# Workshop: Fitting a Helical Minibinder to a Charged and Aromatic Cupin Surface

The target is a cupin protein from the TACK group of archaea, and the binder is a 94-residue helical minibinder. The site poses a mixed chemical problem. Acidic residues E32, E49 and E102 lie near basic R13 and K40, while aromatic F41 and Y110 offer greasy surface beside polar N112. A binder has to match each charge with its opposite and still cover the rings.

Nothing here is measured: the structures and the changes in binding are all computed predictions.

Target sequence: MNVEIIPIKAKGRWHVVFREDEKWQCGIYVPENESLEDIKFLELHNAPELFILIKGKINLVLMDESGKVHEIPMEEGKLYIVQTWHNAYRPNGKEGIALVIERPDISTEYRNVNLSR

Starting binder sequence: SYVSTSEGEAAGASGEELQRIAARFQKLADLSLKELRKLMEGLSLEEQQQLLNVLKVVVARLPPTSRAQRDVKYAYYRLNAIHEDLKAEARRRQ

Backbone model:
């Protein structure tokens, strides 16, 4: 039987658990930011990313084209297709684990921010 | 150590030398923010800036879609945020 069974376990902030070379990869993500104010930069990728909450709590932080910031508390059983400036945090440092599916060759732009003012 | 590579060395490195330098810096992406902060706290503010300058040169020389560039670029932004925090803390103590 040709099946690969991979436990979902955190290993630092990020690690790839499966990759279909040039097509897609799946990684396990644990945001290191513990509050909105901890977020010092946002990321923009040249392709969408799929986020799925697996365990605990994660807030997605998104910036729209007008520069407005939105916080989205992730919920189990939902898919989040992220296509804009974003980051994430674990509220009060509590456990939070997400699955992320993305292209392996994503390029990333960064934008410095100060979200505590 | 990460501060042993100079900006000039990174800028002048051959393709093979650049790959070895990049591979070493690429490991910074695997460190936690706590580990990165301890690394930076072990450096003077001047040494912190020197490290950031080296990372910037390496990022500029790596292919834009490569995993190495993504990792070193990510490390740069995380370390830069830490450096700014440490500078602010140093100013408050004066």
């Amino acid at each position: 039987m040709n099946v690969e069974i991979i436990p979902i376990k955190a290993k630092g902030r990020w690690h790839v658990v499966f990759r279909e070379d040039e097509k897609w990869q799946c990684g396990i993500y644990v945001p290191e930011n513990e509050s909105l104010e901890d977020i010092k930069f946002l990321e923009l990728h040249n392709a969408p990313e799929l986020f799925i909450l697996i365990k605990g709590k994660i807030n997605l932080v998104l910036m729209d084209e007008s520069g407005k910031v939105h916080e989205i508390p992730m919920e189990e059983g939902k898919l989040y297709i992220v296509q804009t400036w974003h980051n994430a945090y674990r509220p009060n440092g509590k456990e939070g684990i997400a699955l992320v599916i993305e292209r392996p060759d994503i390029s990333t732009e960064y934008r410095n921010v100060n979200l505590s003012r | 150590s990460y501060v042993s590579t100079s900006e000039g060395e990174a800028a002048g490195a051959s393709g093979e030398e650049l790959q070895r330098i990049a591979a070493r810096f690429q490991k910074l992406a695997d460190l936690s923010l706590k580990e990165l902060r301890k690394l930076m706290e072990g450096l003077s503010l001047e040494e912190q800036q020197q490290l950031l300058n080296v990372l910037k040169v390496v990022v500029a020389r790596l292919p834009p879609t490569s995993r190495a560039q993504r990792d070193v670029k990510y490390a740069y932004y995380r370390l830069n945020a830490i450096h700014e925090d440490l500078k602010a803390e140093a100013r408050r103590r004066q």

The starting binder meets the target mostly through its helix 5. There, R70 and R78 form salt bridges with target E102 and E32, and Y74 and Y77 lie against target aromatics. Each variant below is made from the current lead, which changes only when a variant is predicted to be better.

## L33→M/R70→H/K73→R

Problem: Does L33→M/R70→H/K73→R weaken or strengthen binding to the target?

Solution: It weakens it, by a large predicted margin, so the starting design remains the current lead. In helix 5, R70 pairs with target E102, and K73 hydrogen-bonds to the backbone of target T108 while resting on Y110. L33, in helix 3, touches E32. The model cannot place the variant reliably, so its new contacts are unknown. One plausible factor is that histidine, mostly neutral at normal pH, is a poorer partner than arginine for acidic E102.

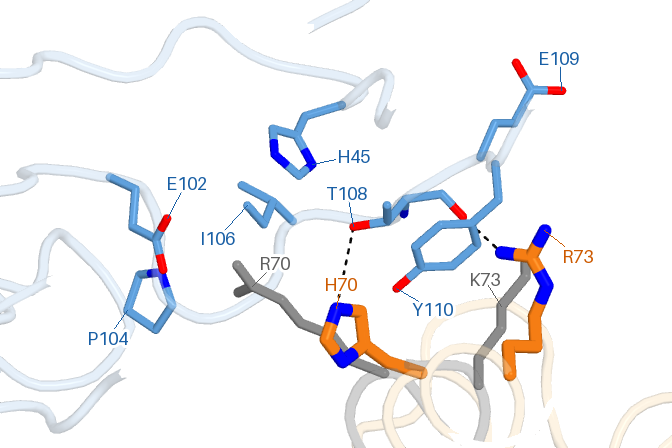
Close-up of binder mutations R70→H and K73→R, with old side chains gray, new ones orange and target residues, including E102, I106, T108 and Y110, blue. Here and below, any dashes link polar atoms that lie close in one sampled model; the discussion ignores those that don't recur across predictions.

## L33→K/P64→E/Y77→K/R78→F

Problem: How would L33→K/P64→E/Y77→K/R78→F change the interaction with the target?

Solution: It would weaken it greatly, according to the prediction, and the current lead stands. In the lead, binder Y77 covers target F41 and Y110, while its neighbor R78 bridges to E32 and also lies on F41. L33 meets E32, and P64, in a loop, makes only slight contact with S107. The variant has no reliable modelled position. Putting a charge against the rings at 77 and losing one opposite E32 at 78 probably both hurt, but the four mutations cannot be separated.

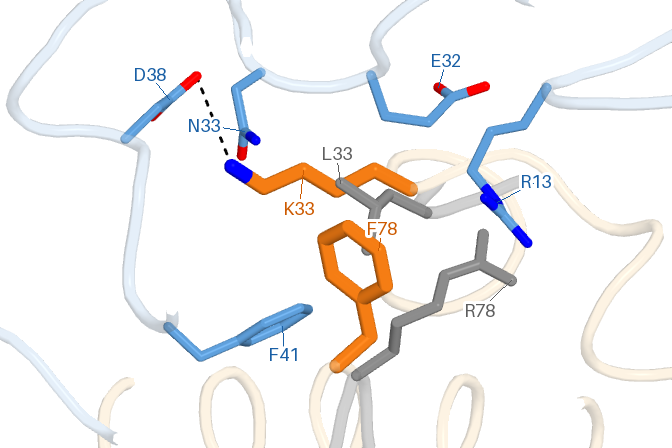
Close-up of binder mutations L33→K and R78→F beside target residues R13, E32, N33 and F41.

## R70→H/K73→E/R78→L

Problem: Would the R70→H/K73→E/R78→L variant bind the target better or worse than the current lead?

Solution: Far worse than the lead, by prediction, so the lead is kept. All three binder positions are on helix 5 and start out positively charged. R70 pairs with target E102, R78 pairs with E32, and K73 reaches the backbone of T108. The variant again has no trustworthy placement. The likely problem is charge: this surface presents acids, and the mutations strip away or reverse the binder's positive groups.

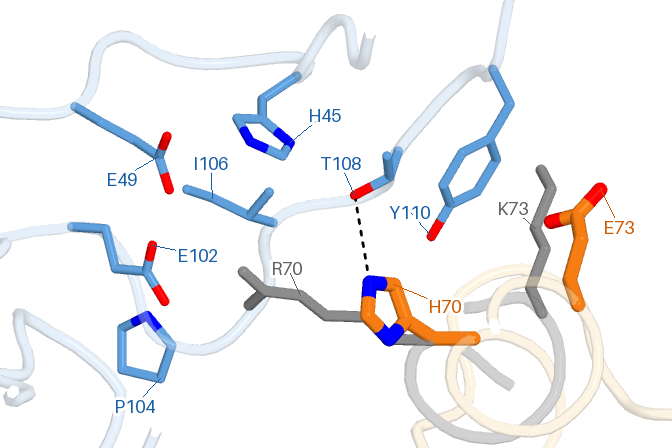
Close-up of binder mutations R70→H and K73→E beside target residues E49, E102, I106, T108 and Y110.

## Y77→W

Problem: What does Y77→W do to affinity for the target?

Solution: It raises it, the model predicts, and the variant becomes the current lead. Position 77 is on helix 5, facing the target's rings. Tyrosine there lies against F41 and Y110; tryptophan keeps both contacts and adds N112. Tryptophan's larger, less polar surface probably suits this aromatic patch.

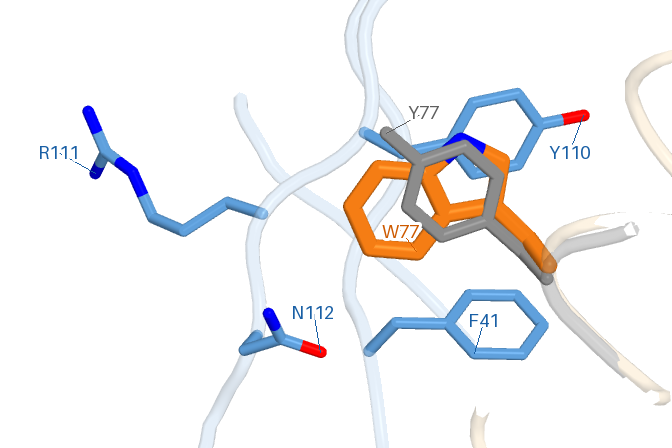
Close-up of binder mutation Y77→W beside target residues F41, Y110, R111 and N112.

## L31→V/P64→N/R78→K/N80→R

Problem: Is the L31→V/P64→N/R78→K/N80→R variant expected to keep, gain or lose binding to the target?

Solution: It is likely to gain binding, and it becomes the current lead. On helix 5, K78 keeps the salt bridge to target E32 and the contact with F41, but no longer crowds R13, which shares its charge. R80 hydrogen-bonds to N112, where N80 made only a slight contact. Loop positions 31 and 64 touch the target lightly. Elsewhere, binder Y74 gains a hydrogen bond to E32, while L33 loses its contacts there. The predicted gain belongs to the set, since no mutation is tested alone.

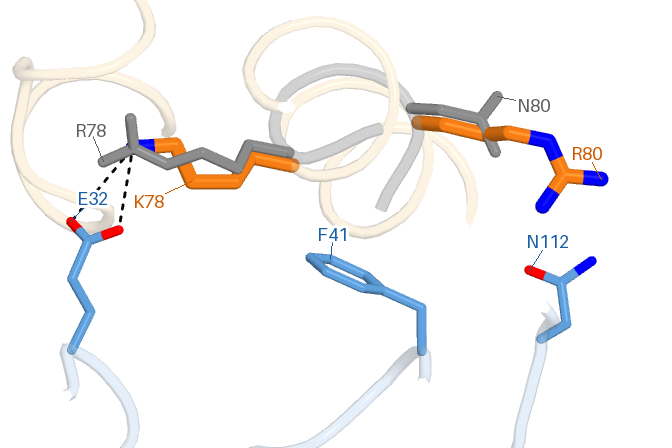
Close-up of binder mutations R78→K and N80→R beside target residues E32, F41 and N112.

## D85→E

Problem: What would you expect if D85→E were applied to the binder and then tested against the target?

Solution: Expect roughly unchanged binding, on the computed evidence; the current lead stays as it is. D85, on helix 5, has no lasting contact with the target. The longer glutamate forms a salt bridge with target K40, yet the prediction does not improve. A new charge pair is evidently not always worth much.

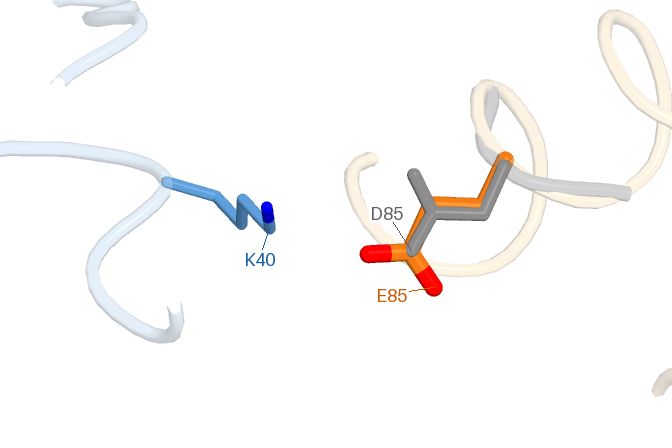
Close-up of binder mutation D85→E beside target residue K40.

## W77→M

Problem: Does W77→M weaken or strengthen binding to the target?

Solution: Neither; predicted binding holds steady, and the lead keeps its tryptophan. Methionine still covers target F41 and Y110 but gives up N112, while binder R70 gains contact with I106. Methionine is flexible and nonpolar, which may be why it can stand in for tryptophan here.

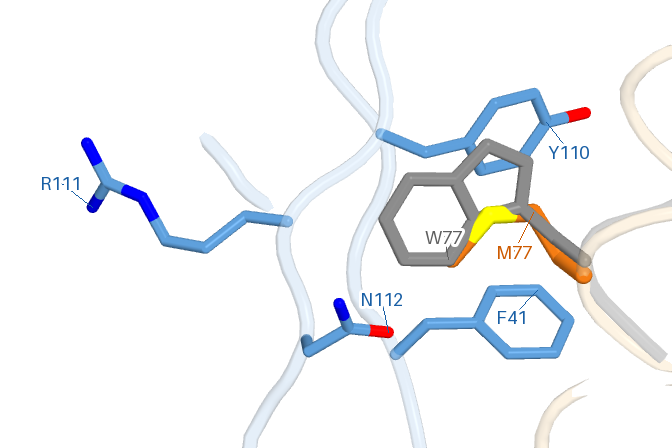
Close-up of binder mutation W77→M beside target residues F41, Y110, R111 and N112.

## K73→R

Problem: How would K73→R change the interaction with the target?

Solution: It would weaken it, the model suggests, so the lead keeps K73. Both side chains hydrogen-bond to the backbone of target T108 and rest on Y110, and both are positively charged. The contacts therefore do not explain the loss. Arginine is bulkier, but whether that matters here is unclear.

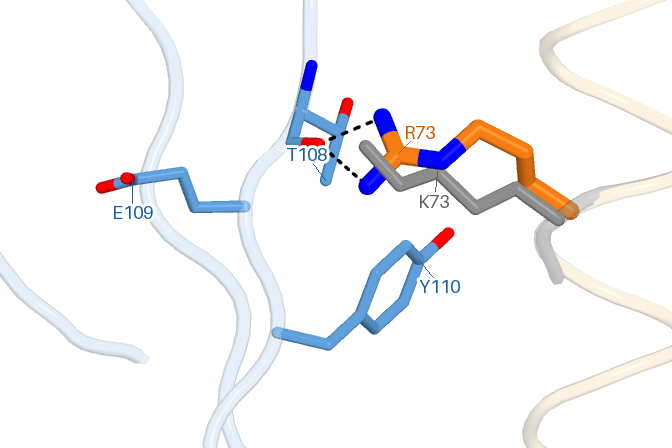
Close-up of binder mutation K73→R beside target residues T108, E109 and Y110.

## S14→D/A29→S/V57→A/W77→Y

Problem: Would the S14→D/A29→S/V57→A/W77→Y variant bind the target better or worse than the current lead?

Solution: Worse than the lead, by prediction, and the lead is retained. Binder positions 14 and 57 have no lasting target contact before or after, and position 29 touches R13 and E32 only lightly either way. The visible change is on helix 5: Y77 keeps F41 and Y110 but loses N112, and binder R80 loses its hydrogen bond to N112. The more polar tyrosine may contribute, though the other mutations could too.

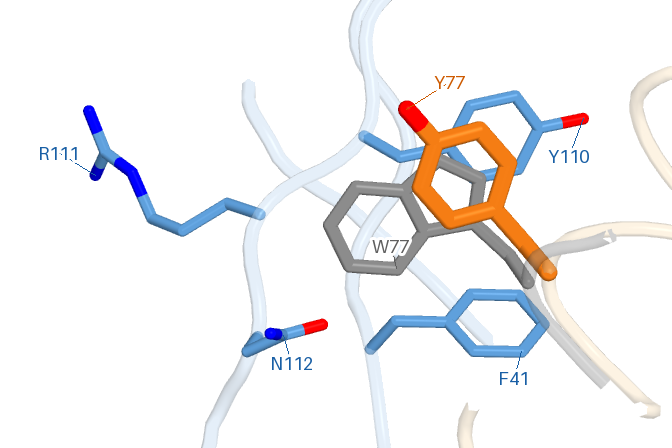
Close-up of binder mutation W77→Y beside target residues F41, Y110, R111 and N112.

## Y74→W

Problem: What does Y74→W do to affinity for the target?

Solution: It lowers it sharply in the model, so the lead keeps Y74. This helix 5 tyrosine hydrogen-bonds to target R13 and E32 while lying against R13, F41 and Y110. Tryptophan preserves the packing but loses both hydrogen bonds. The probable reason is that it lacks tyrosine's hydroxyl group, which suits this charged pair.

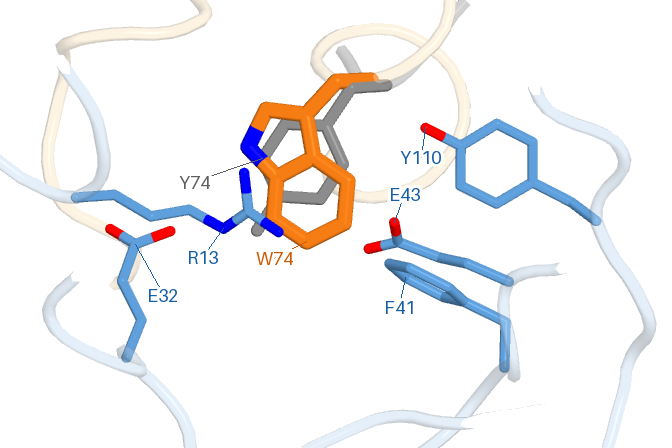
Close-up of binder mutation Y74→W beside target residues R13, E32, F41, E43 and Y110.

## N64→Y/T65→V/K78→R/D85→Q

Problem: Is the N64→Y/T65→V/K78→R/D85→Q variant expected to keep, gain or lose binding to the target?

Solution: It is likely to lose much of its binding, and the current lead stands. Loop residue Y64 now rests on target S107, V65 still covers D105, and Q85 grazes K40. R78 keeps E32 and F41 but sits near R13 again, and binder Y74 loses its hydrogen bond to E32. Repulsion between like charges may play a part, though the set does not isolate it.

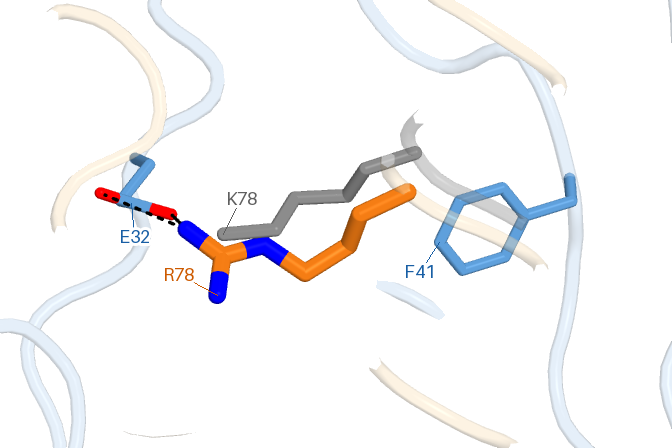
Close-up of binder mutation K78→R beside target residues E32 and F41.

## L51→F/D71→E/K73→A

Problem: What would you expect if L51→F/D71→E/K73→A were applied to the binder and then tested against the target?

Solution: The prediction is for tighter binding, and this variant becomes the current lead. On helix 5, E71 forms a salt bridge with target R13, where D71 had no lasting contact. A73 gives up the hydrogen bond to T108 but still touches Y110. F51, in helix 4, stays away from the target. Binder D30 also pairs with R13, and the backbone of Y74 hydrogen-bonds to Y110. Better neutralization of R13 is a reasonable explanation, but the three mutations share the credit.

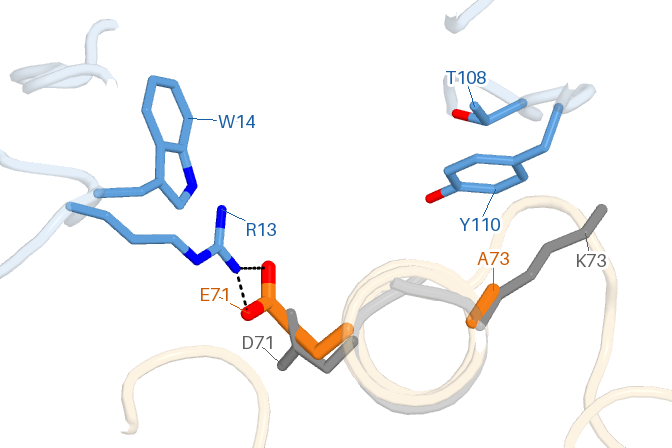
Close-up of binder mutations K73→A and D71→E beside target residues R13, W14, T108 and Y110.

## A29→V/A73→K/R80→H

Problem: Does A29→V/A73→K/R80→H weaken or strengthen binding to the target?

Solution: It weakens it, with a large predicted drop, and the lead is unchanged. K73 recovers its hydrogen bond to the backbone of target T108. Against that, the backbone of helix 2 residue 29 loses R13, binder D30 and E71 lose their salt bridges to R13, and H80 only brushes N112. Losing the acidic partners of R13 probably costs more than K73 returns.

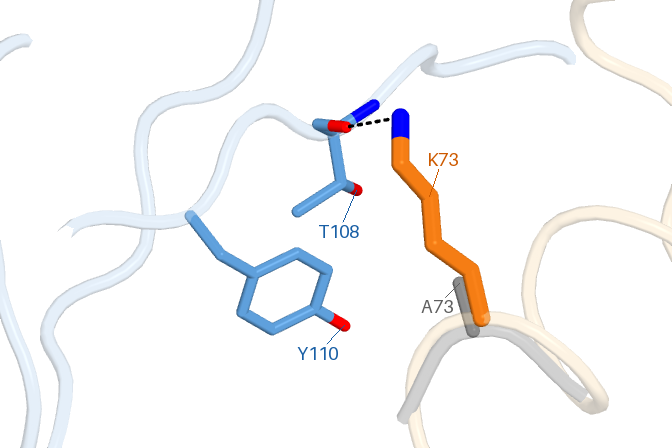
Close-up of binder mutation A73→K beside target residues T108 and Y110.

## W77→Y/K78→R/R80→N

Problem: How would W77→Y/K78→R/R80→N change the interaction with the target?

Solution: It would weaken it greatly, by prediction, so the lead stays. These three helix 5 mutations leave Y77 on target F41 and Y110 without N112, and shorter N80 makes only slight contact with N112. R78 still bridges to E32. Binder D30 and E71 again lose R13, as does the backbone of A29. The weakened hold on N112 and R13 fits the result, but no single mutation can be blamed.

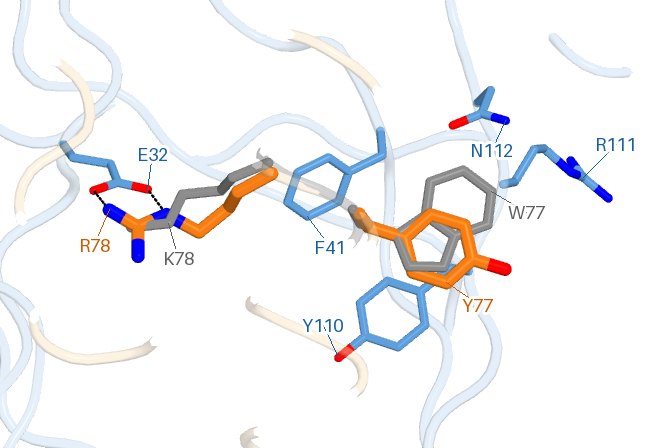
Close-up of binder mutations W77→Y and K78→R beside target residues E32, F41, Y110, R111 and N112.

## K78→E

Problem: Would the K78→E variant bind the target better or worse than the current lead?

Solution: Far worse than the lead, the model predicts, and K78 is kept. In the lead, this helix 5 lysine bridges to target E32 and lies along E32 and F41, despite being near R13. The variant cannot be placed with confidence. Glutamate would probably repel E32, since both are negative.

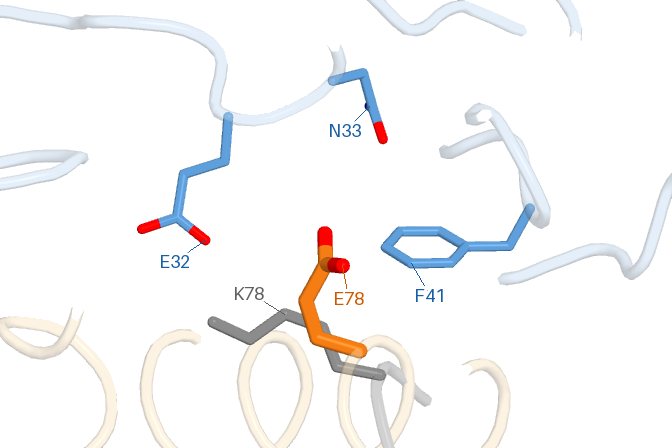
Close-up of binder mutation K78→E beside target residues E32, N33 and F41.

## A29→W/Y74→W/W77→L

Problem: What does A29→W/Y74→W/W77→L do to affinity for the target?

Solution: It lowers it severely, in the prediction, leaving the lead in place. The backbone of A29 hydrogen-bonds to target R13; Y74 bonds to E32 and covers R13 and F41; W77 spans F41, Y110 and N112. No dependable placement emerges for the variant. Bulk at 29 and the lost hydroxyl at 74 are both plausible causes.

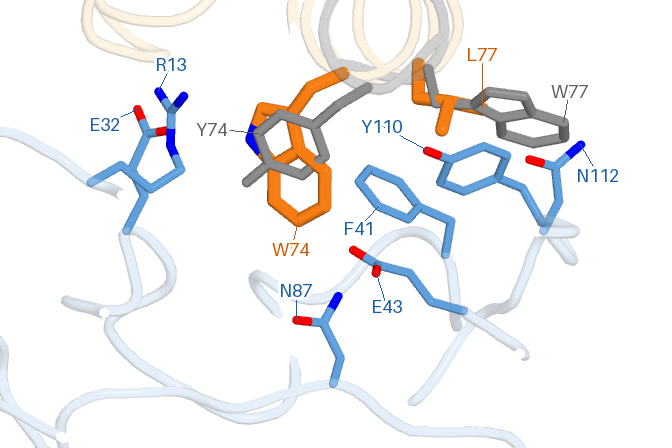
Close-up of binder mutations Y74→W and W77→L beside target residues R13, E32, F41, Y110 and N112.

## A29→K/L33→M/N64→V/R70→W

Problem: Is the A29→K/L33→M/N64→V/R70→W variant expected to keep, gain or lose binding to the target?

Solution: It is likely to lose binding heavily, so the lead is kept. Binder R70 now bridges to both E49 and E102 of the target, A29 holds R13 through its backbone, and L33 and N64 make slight contacts. The variant's position is too uncertain to read. Tryptophan at 70 cannot replace arginine's charge, a likely but unisolated cause.

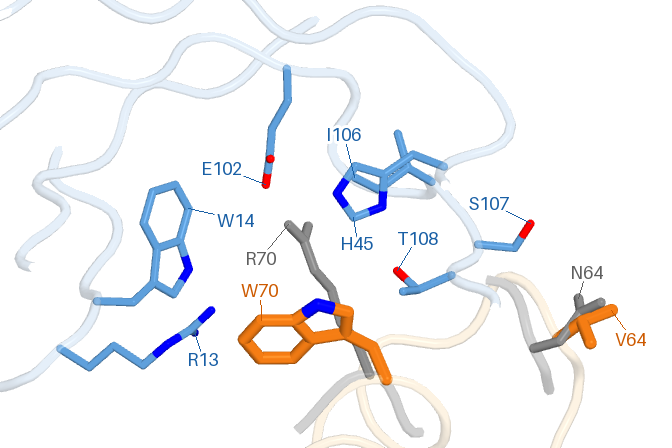
Close-up of binder mutations R70→W and N64→V beside target residues E102, I106, S107 and T108.

## V31→T/N64→Q/A73→G/A81→I

Problem: What would you expect if V31→T/N64→Q/A73→G/A81→I were applied to the binder and then tested against the target?

Solution: Expect much weaker binding, likely; the lead remains. On helix 5, I81 keeps target K40 and adds F41, while G73 reduces the contact with Y110 to a graze. Loop residues T31 and Q64 still touch the target lightly. The extra contact at 81 does not rescue the set, and the modest contact changes do not fully explain so large a predicted drop.

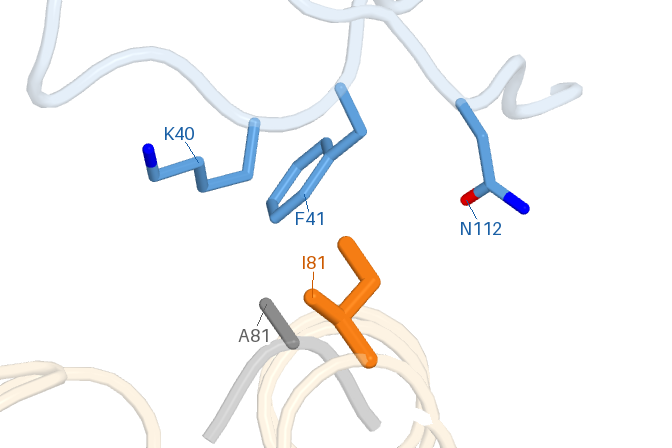
Close-up of binder mutation A81→I beside target residues K40, F41 and N112.

## The final design

The best design is the L51→F/D71→E/K73→A variant, which also carries the earlier Y77→W and L31→V/P64→N/R78→K/N80→R. It is predicted to bind far better than the starting binder.

Final binder sequence: SYVSTSEGEAAGASGEELQRIAARFQKLADVSLKELRKLMEGLSLEEQQQFLNVLKVVVARLPNTSRAQREVAYAYWKLRAIHEDLKAEARRRQ

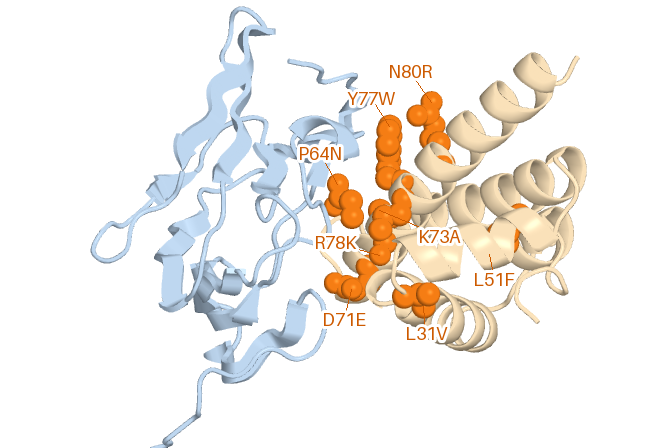
The whole final complex, with the target pale blue, the binder pale orange and side chains that differ from the start shown as orange spheres.

## What this target wants from a binder

The predictions favor a helix 5 that combines charged side chains with nonpolar surface. At 70, they favor arginine facing E49 and E102; histidine and tryptophan appear only in failing sets. At 78, a positive side chain suits E32. Glutamate alone is strongly disfavored, and lysine looks preferable to arginine, though only from grouped mutations.

At 77, tryptophan is predicted to beat tyrosine against F41 and Y110, and methionine to match it. At 74, the predictions favor keeping tyrosine: packing alone is not enough. At 71, glutamate can answer R13, with help from D30, while arginine at 80 can reach N112; both rest on grouped evidence.

Position 73 is less settled. Arginine is predicted to be worse than lysine, and alanine belongs to an improved set, while glycine falls in a failing one. Small A29 also seems worth keeping, since every set that replaces it loses ground. Avoid reversing charges opposite the target's acids, and do not assume that an added contact, as at 81 or 85, will improve the predicted binding.